# A two-helix minibinder against a Helcococcus ImmA/IrrE metallo-endopeptidase

The starting design was a 63-residue minibinder, modeled against an ImmA/IrrE family metallo-endopeptidase from Helcococcus.

Target sequence: MNRYHFIEDQANKLIDKYNTRDPYTILKNLGVEILPFKGKTKLLGMYTRILNTSFVFYNPDNSYEMKKMVFAHELGHHILHQEEALKDKIFEFELFNIENSLETEANLFASHLLIDQEEILDLANLDYTYDQIAASLNVNVNLLLFKISEMNRKQNILKTIPEINNKFLRS

Starting binder: SEEEIRKISETIAKFERVVRRLRRLIAELDPGEVAKREHNEGMVVFYNNLIGILKERRRILRQ

The predicted pose of the binder on its target:
């Protein structure tokens, strides 16, 4: 099983287990502590694990839709990257390229959690552009492109826009 | 619980060292390095949030 299929499977398992796509509800059910940042910052969110407790921090100034996307992204880190969050050296001293790979995985997870493939196909069959689909589903178009990229890899169903911004949910 | 308090205290000290390092990095940035400054300032806010949580948890455990 390749890594990309594994990531989608993990998102689908949570949806089935908790009967919801709502990342805040899933995080609460998993025992993750969700806290707003204290102090002014341009950070959108952050995931960490310390002393066997997982934390998701979010910017309280984010819009409702941005908060939801951030929660799904950080839930992706909780599901996929706990080992990396346990490594104090990496967390404190390594602001390196490994984070780009992990951010891509968290964005793929968020896209699978928040976006139903059938809704994309229904709107595409009505000749909606990708921007129109993203607006209709209340998601950032870059998150939608992560979802479409995986759909096309497996089934070659939709045109792929070649440039994806993997940092749109990070500051 | 005394073991837990000790581990919390060690973690606080570690995060305080990280904050000091970040503040030195920020102080060394040129004025035009806006993105790096904002990133590092965000990290200072983040680690200070963690330190605050850990100090409160320790205070409660000591009651």
């Amino acid at each position: 099983m390749n890594r990309y299929h594994f990531i989608e499977d993990q998102a689908n398992k949570l949806i089935d287990k908790y009967n919801t796509r709502d990342p805040y509800t899933i995080l609460k059910n998993l025992g993750v502590e969700i806290l707003p940042f204290k102090g002014k910052t341009k950070l959108l969110g952050m995931y960490t694990r310390i002393l066997n407790t997982s934390f998701v921090f979010y910017n309280p100034d984010n819009s409702y839709e941005m908060k939801k996307m951030v929660f799904a992204h950080e839930l992706g880190h909780h599901i996929l990257h706990q080992e990396e969050a346990l490594k104090d050296k990496i967390f404190e001293f390594e602001l390196f390229n490994i984070e780009n790979s992990l951010e891509t995985e968290a964005n793929l997870f968020a896209s699978h959690l928040l976006i139903d493939q059938e809704e994309i196909l229904d709107l595409a069959n009505l000749d909606y552009t990708y921007d129109q689909i993203a607006a209709s589903l209340n998601v950032n178009v870059n998150l939608l492109l992560f979802k479409i990229s995986e759909m096309n890899r497996k089934q070659n169903i939709l045109k792929t826009i070649p440039e994806i911004n993997n940092k749109f949910l990070r500051s | 619980s005394e073991e837990e308090i000790r581990k919390i205290s060690e973690t606080i000290a570690k995060f305080e060292r990280v904050v000091r390092r970040l503040r030195r990095l920020i102080a060394e940035l040129d004025p035009g390095e806006v993105a790096k400054r904002e990133h590092n300032e965000g990290m200072v806010v983040f680690y200070n949030n963690l330190i605050g949580i850990l100090k409160e948890r320790r205070r409660i455990l000591r009651q």

Helix 2 made most of the contacts. Binder F46, L50, I53 and L54 covered a hydrophobic surface that included target F37, M46, T48, I50, F55 and F57. Binder M43 rested on target M46, and binder N49 hydrogen-bonded to the backbone of target K38. Binder K14, E38 and R57 formed salt bridges with target D88, K42 and E33, respectively.

All structures and binding outcomes here were computed rather than measured. Each variant was built on and compared with the template, meaning the best design up to that point.

## 1. Binder positions 45 and 46

The V45->E + F46->V variant's predicted engagement with the target faded sharply. Binder position 45 went from resting on target T41 to grazing K38. Valine at 46 still reached target F37, M46 and F57 but not T48, and binder N49 lost its backbone hydrogen bond. Either mutation could have been responsible, and both were discarded.

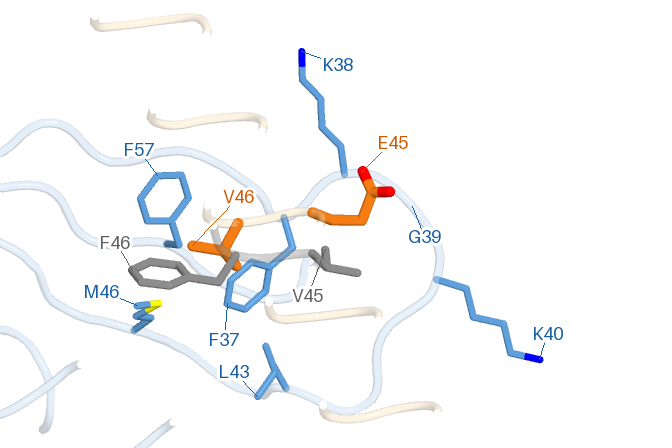
V45->E + F46->V near target F37, K38, M46 and F57, with old side chains in gray, new ones in orange and target residues in blue. Only one of the repeated predictions is pictured each time, with dashes for its possible hydrogen bonds; the text follows the consensus of the predictions, so the two can differ.

## 2. Binder position 42

The G42->V change seemed to hurt predicted binding. Glycine had lain lightly against target T41 and L43. Valine packed against L43, but binder N49 lost target F57 and binder L50 lost target T48. The added bulk may have nudged helix 2 out of its seat, and glycine stayed.

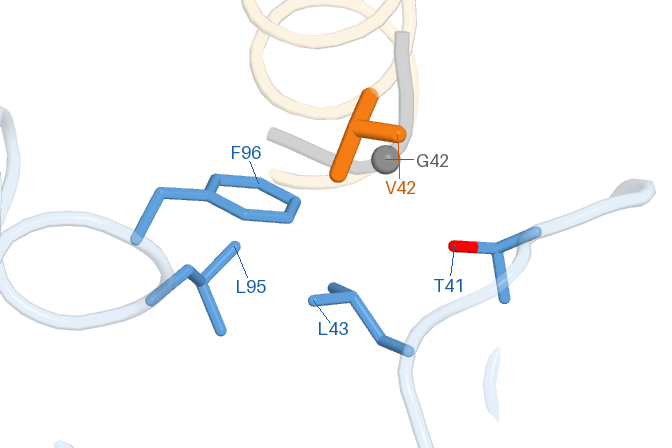
G42->V beside target T41 and L43.

## 3. Binder positions 47 and 57

I'd call Y47->E + R57->N a heavy loser for predicted binding. Binder Y47 had brushed target F91, and binder R57 had paired with target E33. The variant could not be placed reliably on the target, leaving no new contacts to interpret. Neither mutation could be blamed alone, and neither was kept.

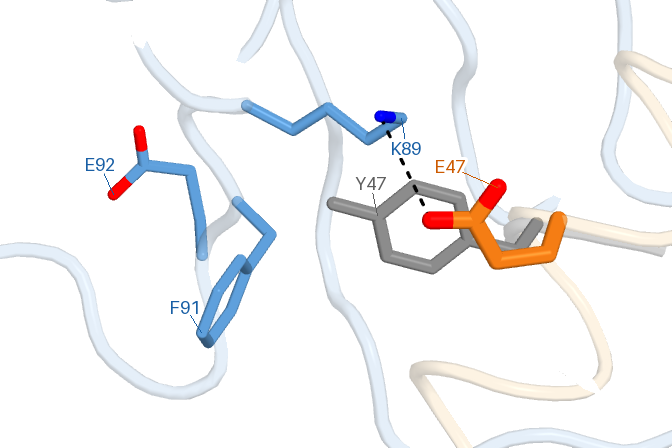
Y47->E near target K89, F91 and E92.

## 4. Binder positions 25 and 46

With L25->E + F46->A, predicted binding stayed about level. Binder position 25, in helix 1, had no consistent target contact either way. Alanine at 46 gave up target F37, T48 and F57 and retained only M46, which binder L50 now also reached. The contacts did not explain why so much packing could be spared. The template was unchanged.

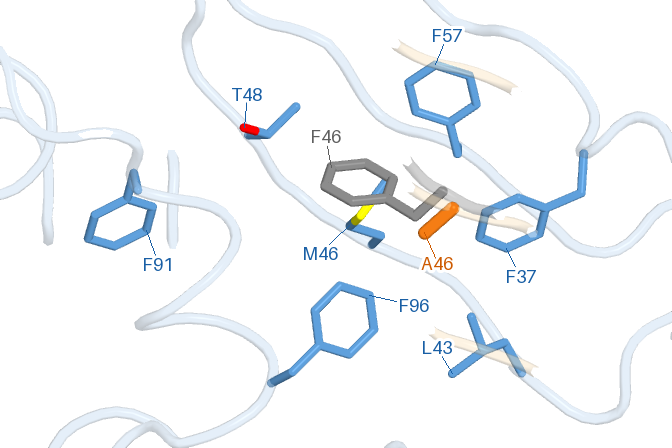
F46->A facing target F37, M46, T48 and F57.

## 5. Binder position 49

The N49->D variant's engagement with the target likely intensified. Aspartate preserved the packing and backbone hydrogen bond with target K38, although it no longer lay against F37 or F57. Binder V45 picked up target G39. A negative charge may have suited this lysine-rich loop, but no new salt bridge appeared. This variant became the template.

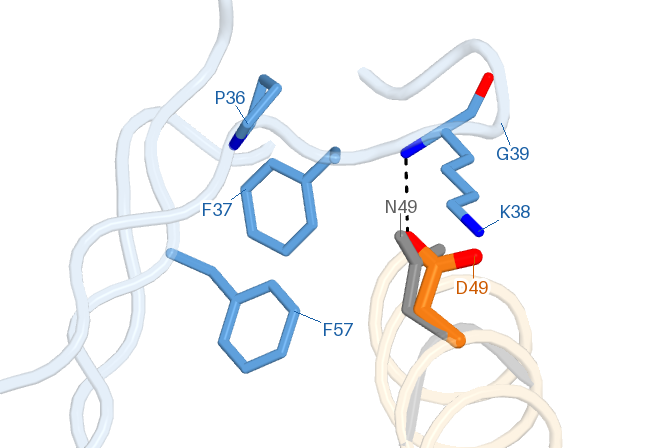
N49->D beside target F37, K38 and G39.

## 6. Binder position 7

The K7->Y change seemed to do little for predicted binding. On helix 1, tyrosine settled against target L51, which lysine had only skimmed. Binder L22, M43 and Y47 also gained contacts, with target L95, L43 and F91, respectively. The extra packing brought no clear benefit, so lysine remained.

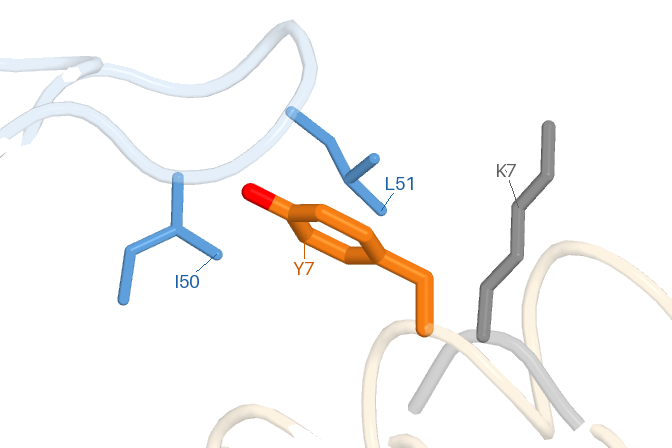
K7->Y near target I50 and L51.

## 7. Binder position 45

I'd call V45->L neutral for predicted binding. Valine had packed against target G39 and T41, whereas leucine merely grazed K38 and K40. New packing elsewhere, including binder Y47 on target F91, may have compensated, or this loop contact may have mattered little. The template kept valine.

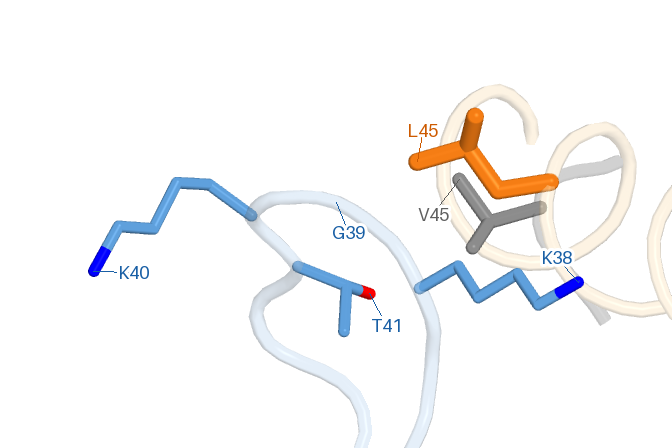
V45->L along the target loop from K38 to T41.

## 8. Binder position 43

When M43->N was made, predicted binding dropped steeply. Methionine had packed against target M46, while asparagine made only glancing contact with target L43 and M46. A short, polar side chain was probably a poor match for these greasy neighbors. Binder I8 gained target L51, but the mutation was dropped.

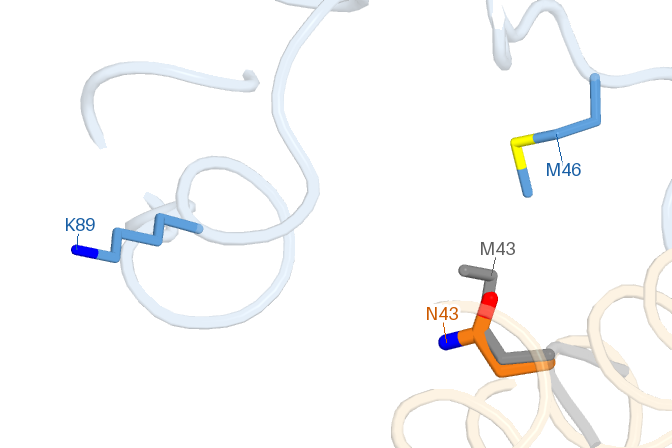
M43->N near target M46 and K89.

## 9. Binder position 38

The E38->F variant's engagement with the target likely weakened. Glutamate had both packed against target K42 and formed a salt bridge with it, and phenylalanine retained only the packing. The large ring may have been an awkward replacement beside this charged loop residue. Glutamate was retained.

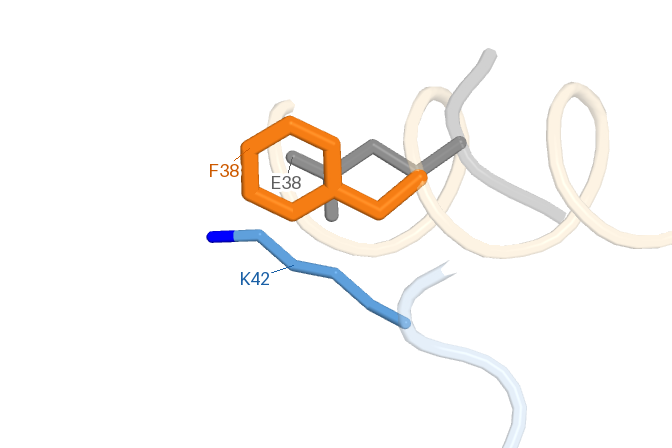
E38->F beside target K42.

## 10. Binder position 42

The G42->E change seemed to hurt predicted binding badly. Unlike glycine, glutamate hydrogen-bonded to target T41 and the K42 backbone, and packed against K42 and L43. However, binder E38, V45 and L50 lost their packing on target K42, T41 and T48, respectively. As with valine, a side chain here appeared to disturb the surrounding fit. The mutation was set aside.

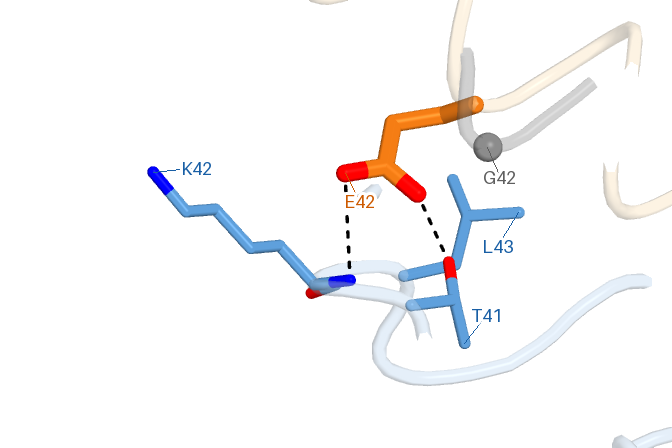
G42->E against target T41, K42 and L43.

## 11. Binder position 46

I'd call F46->I a major loser for predicted binding. Phenylalanine had spanned target F37, M46, T48 and F57, but the isoleucine variant had no dependable modeled position. Lost bulk seemed an unlikely cause, given the alanine in variant 4. Isoleucine, like the valine in variant 1, branches at the beta carbon, which may have strained the helix or its packing. The template stood.

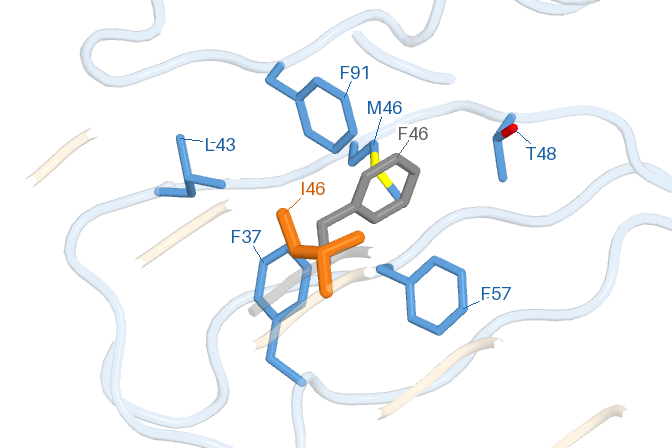
F46->I facing target F37, M46, T48 and F57.

## 12. Binder position 38

With E38->I in the binder, predicted binding stayed roughly where it was. Isoleucine packed against target K42 without glutamate's salt bridge. That suggested the bridge was dispensable, and that phenylalanine's problem in variant 9 had been its size or shape. Isoleucine was not carried forward.

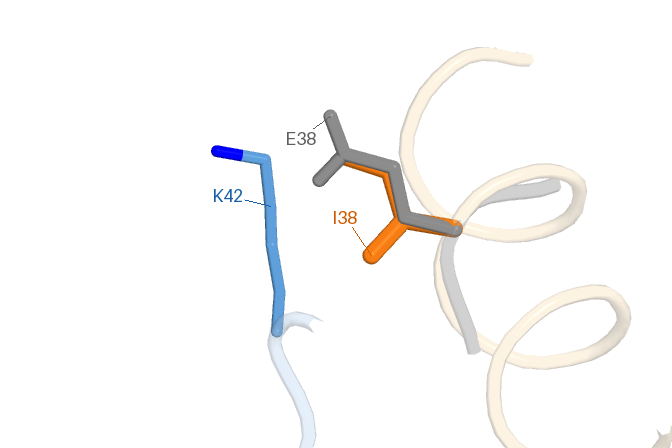
E38->I beside target K42.

## 13. Binder position 43

The M43->F variant's engagement with the target likely strengthened. Methionine had packed only against target M46, while phenylalanine also reached L43 and the helical residues F91, E94 and L95. The ring appeared to fill a largely hydrophobic recess, consistent with asparagine's poor showing. Contacts shifted elsewhere too: binder F15 moved from target I50 to F91, and binder F46 and L50 left target T48. This became the new template.

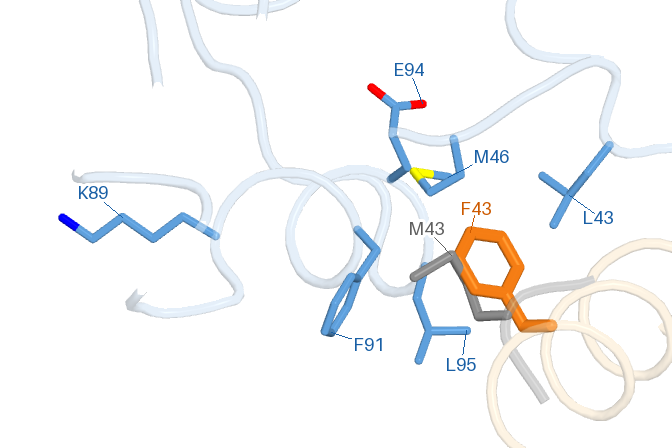
M43->F among target L43, M46, F91, E94 and L95.

## 14. Binder positions 43 and 54

The F43->Y + L54->V change seemed to hurt predicted binding. Tyrosine retained target L43, M46 and E94 but lost F91 and L95, and binder H39 lost its packing and backbone hydrogen bond with target L95. Valine at 54 only brushed target I50, which leucine had covered. The hydroxyl may have fitted poorly, but the shorter valine was also a possible cause. Both were discarded.

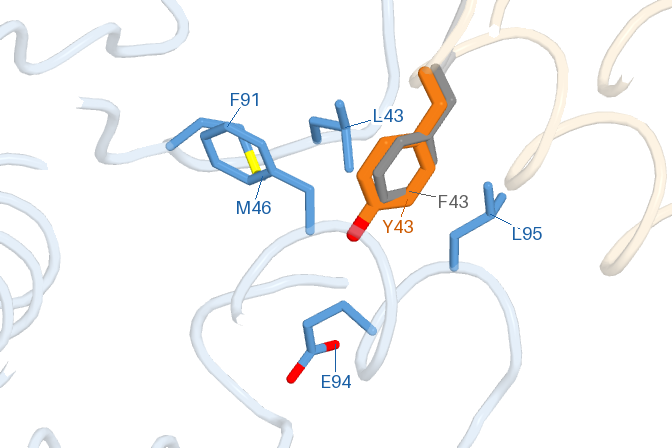
F43->Y among target L43, M46, F91, E94 and L95.

## 15. Binder positions 21 and 42

I'd call R21->Y + G42->N a substantial loser for predicted binding. Binder position 21, in helix 1, exchanged packing on target F96 for faint contact with E92 and L95. Glycine 42 had hydrogen-bonded to target T41 through its backbone, while asparagine bonded to T41 and the K42 backbone and pressed against L43. Earlier substitutions at 42 made crowding a plausible cause, though the pair could not be separated. Neither was adopted.

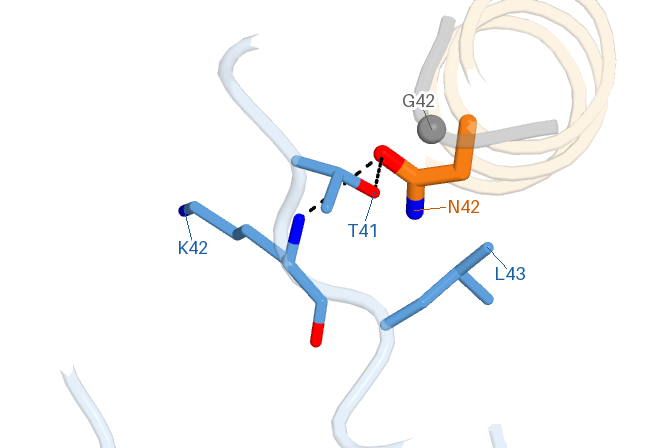
G42->N against target T41, K42 and L43.

## 16. Binder position 21

When R21->I was made, predicted binding hardly moved. Arginine had lain against target F96, and isoleucine made no consistent target contact. That packing therefore seemed to contribute little, so its loss alone was unlikely to explain variant 15. Arginine stayed in the template.

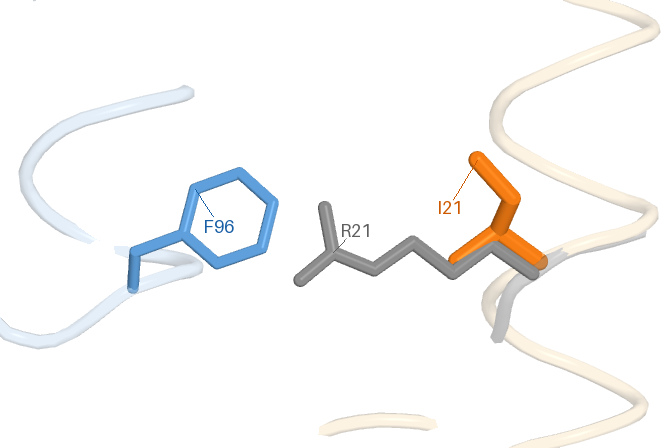
R21->I near target F96.

## 17. Binder position 57

The R57->L variant's engagement with the target likely remained steady. Arginine, late in helix 2, had hydrogen-bonded to target T53 in this template, whereas leucine only skimmed target I50 and L51. Binder L50 gained target F91, while binder K7 and I8 lost target L51 and binder I53 lost target L35. The arginine appeared nonessential, but it was kept.

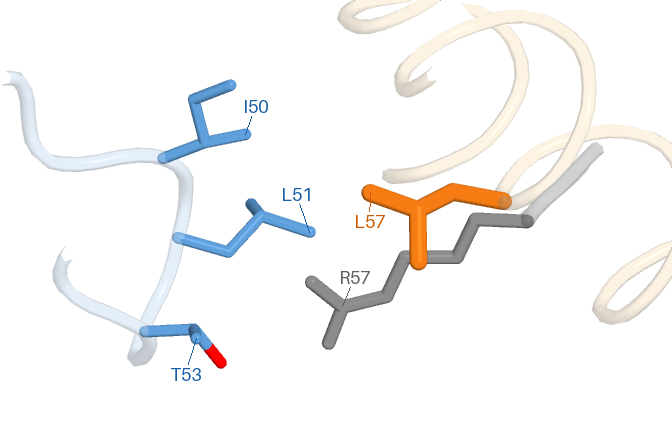
R57->L near target I50, L51 and T53.

## 18. Binder positions 46 and 49

The F46->L + D49->Q change seemed to help predicted binding. Leucine preserved phenylalanine's contacts with target F37, M46, F57 and F91. Glutamine kept aspartate's hold on target K38, added a hydrogen bond to the P36 backbone, and packed against F37 and F57. Its longer side chain can both donate and accept hydrogen bonds, which plausibly suited this exposed backbone. Binder L50 gained target T48 and F91, although binder F43 lost target F91. Neither mutation was tested alone, so the credit belonged to the pair, and both were kept.

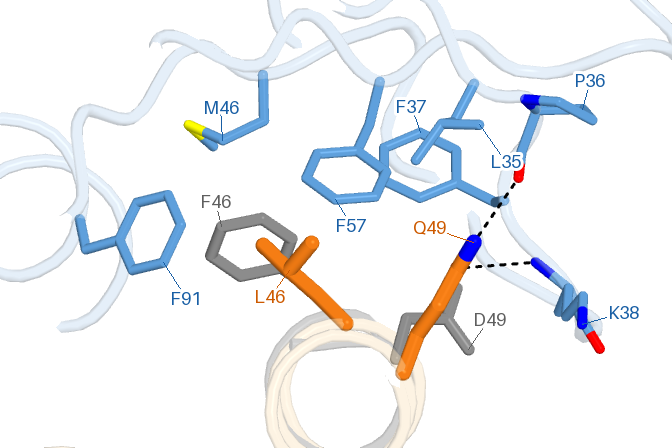
F46->L + D49->Q against target P36, F37, K38, M46, F57 and F91.

## The final design

Variant 18 was the best overall, differing from the start by M43->F + F46->L + N49->Q. Its predicted binding was far better than the starting design's, and its interface was modeled with confidence.

Final binder: SEEEIRKISETIAKFERVVRRLRRLIAELDPGEVAKREHNEGFVVLYNQLIGILKERRRILRQ

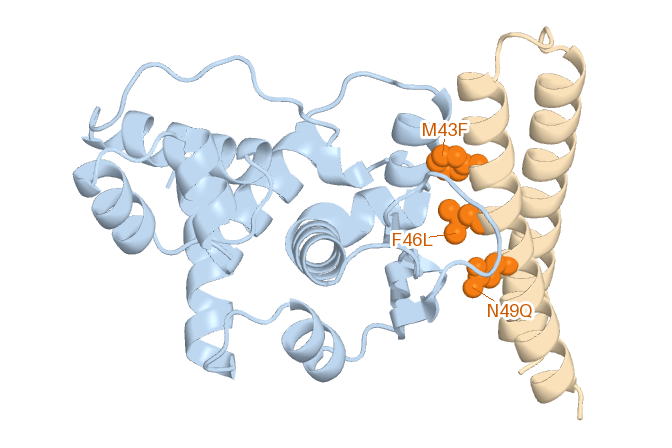
The final complex, with the target in pale blue, the binder in pale orange and the side chains that differ from the start as orange spheres.

## What the predictions favored

The predictions favored a hydrophobic face on helix 2, edged by hydrogen bonds to the target's backbone. Binder position 43 did best with phenylalanine, set against target L43, M46, E94 and L95. Position 46 accommodated phenylalanine or leucine over target F37, M46 and F57, and even alanine in one paired variant. Binder Y47, L50 and I53 extended this face across target F91, T48, F55 and F57, though none was mutated alone.

At binder position 49, the models favored a polar side chain bonding to the backbone of target K38: aspartate, or glutamine together with leucine at 46. Position 42 was best left as glycine, probably to leave room for the target loop from T41 to L43. Binder positions 7, 21, 45 and 57 each tolerated a substitution without clear predicted gain.

The predictions argued against side chains at binder position 42, beta-branched residues at 46, a small polar residue at 43 and phenylalanine at 38. Added hydrogen bonds were no guarantee of better predicted binding, particularly when they came at the expense of neighboring packing.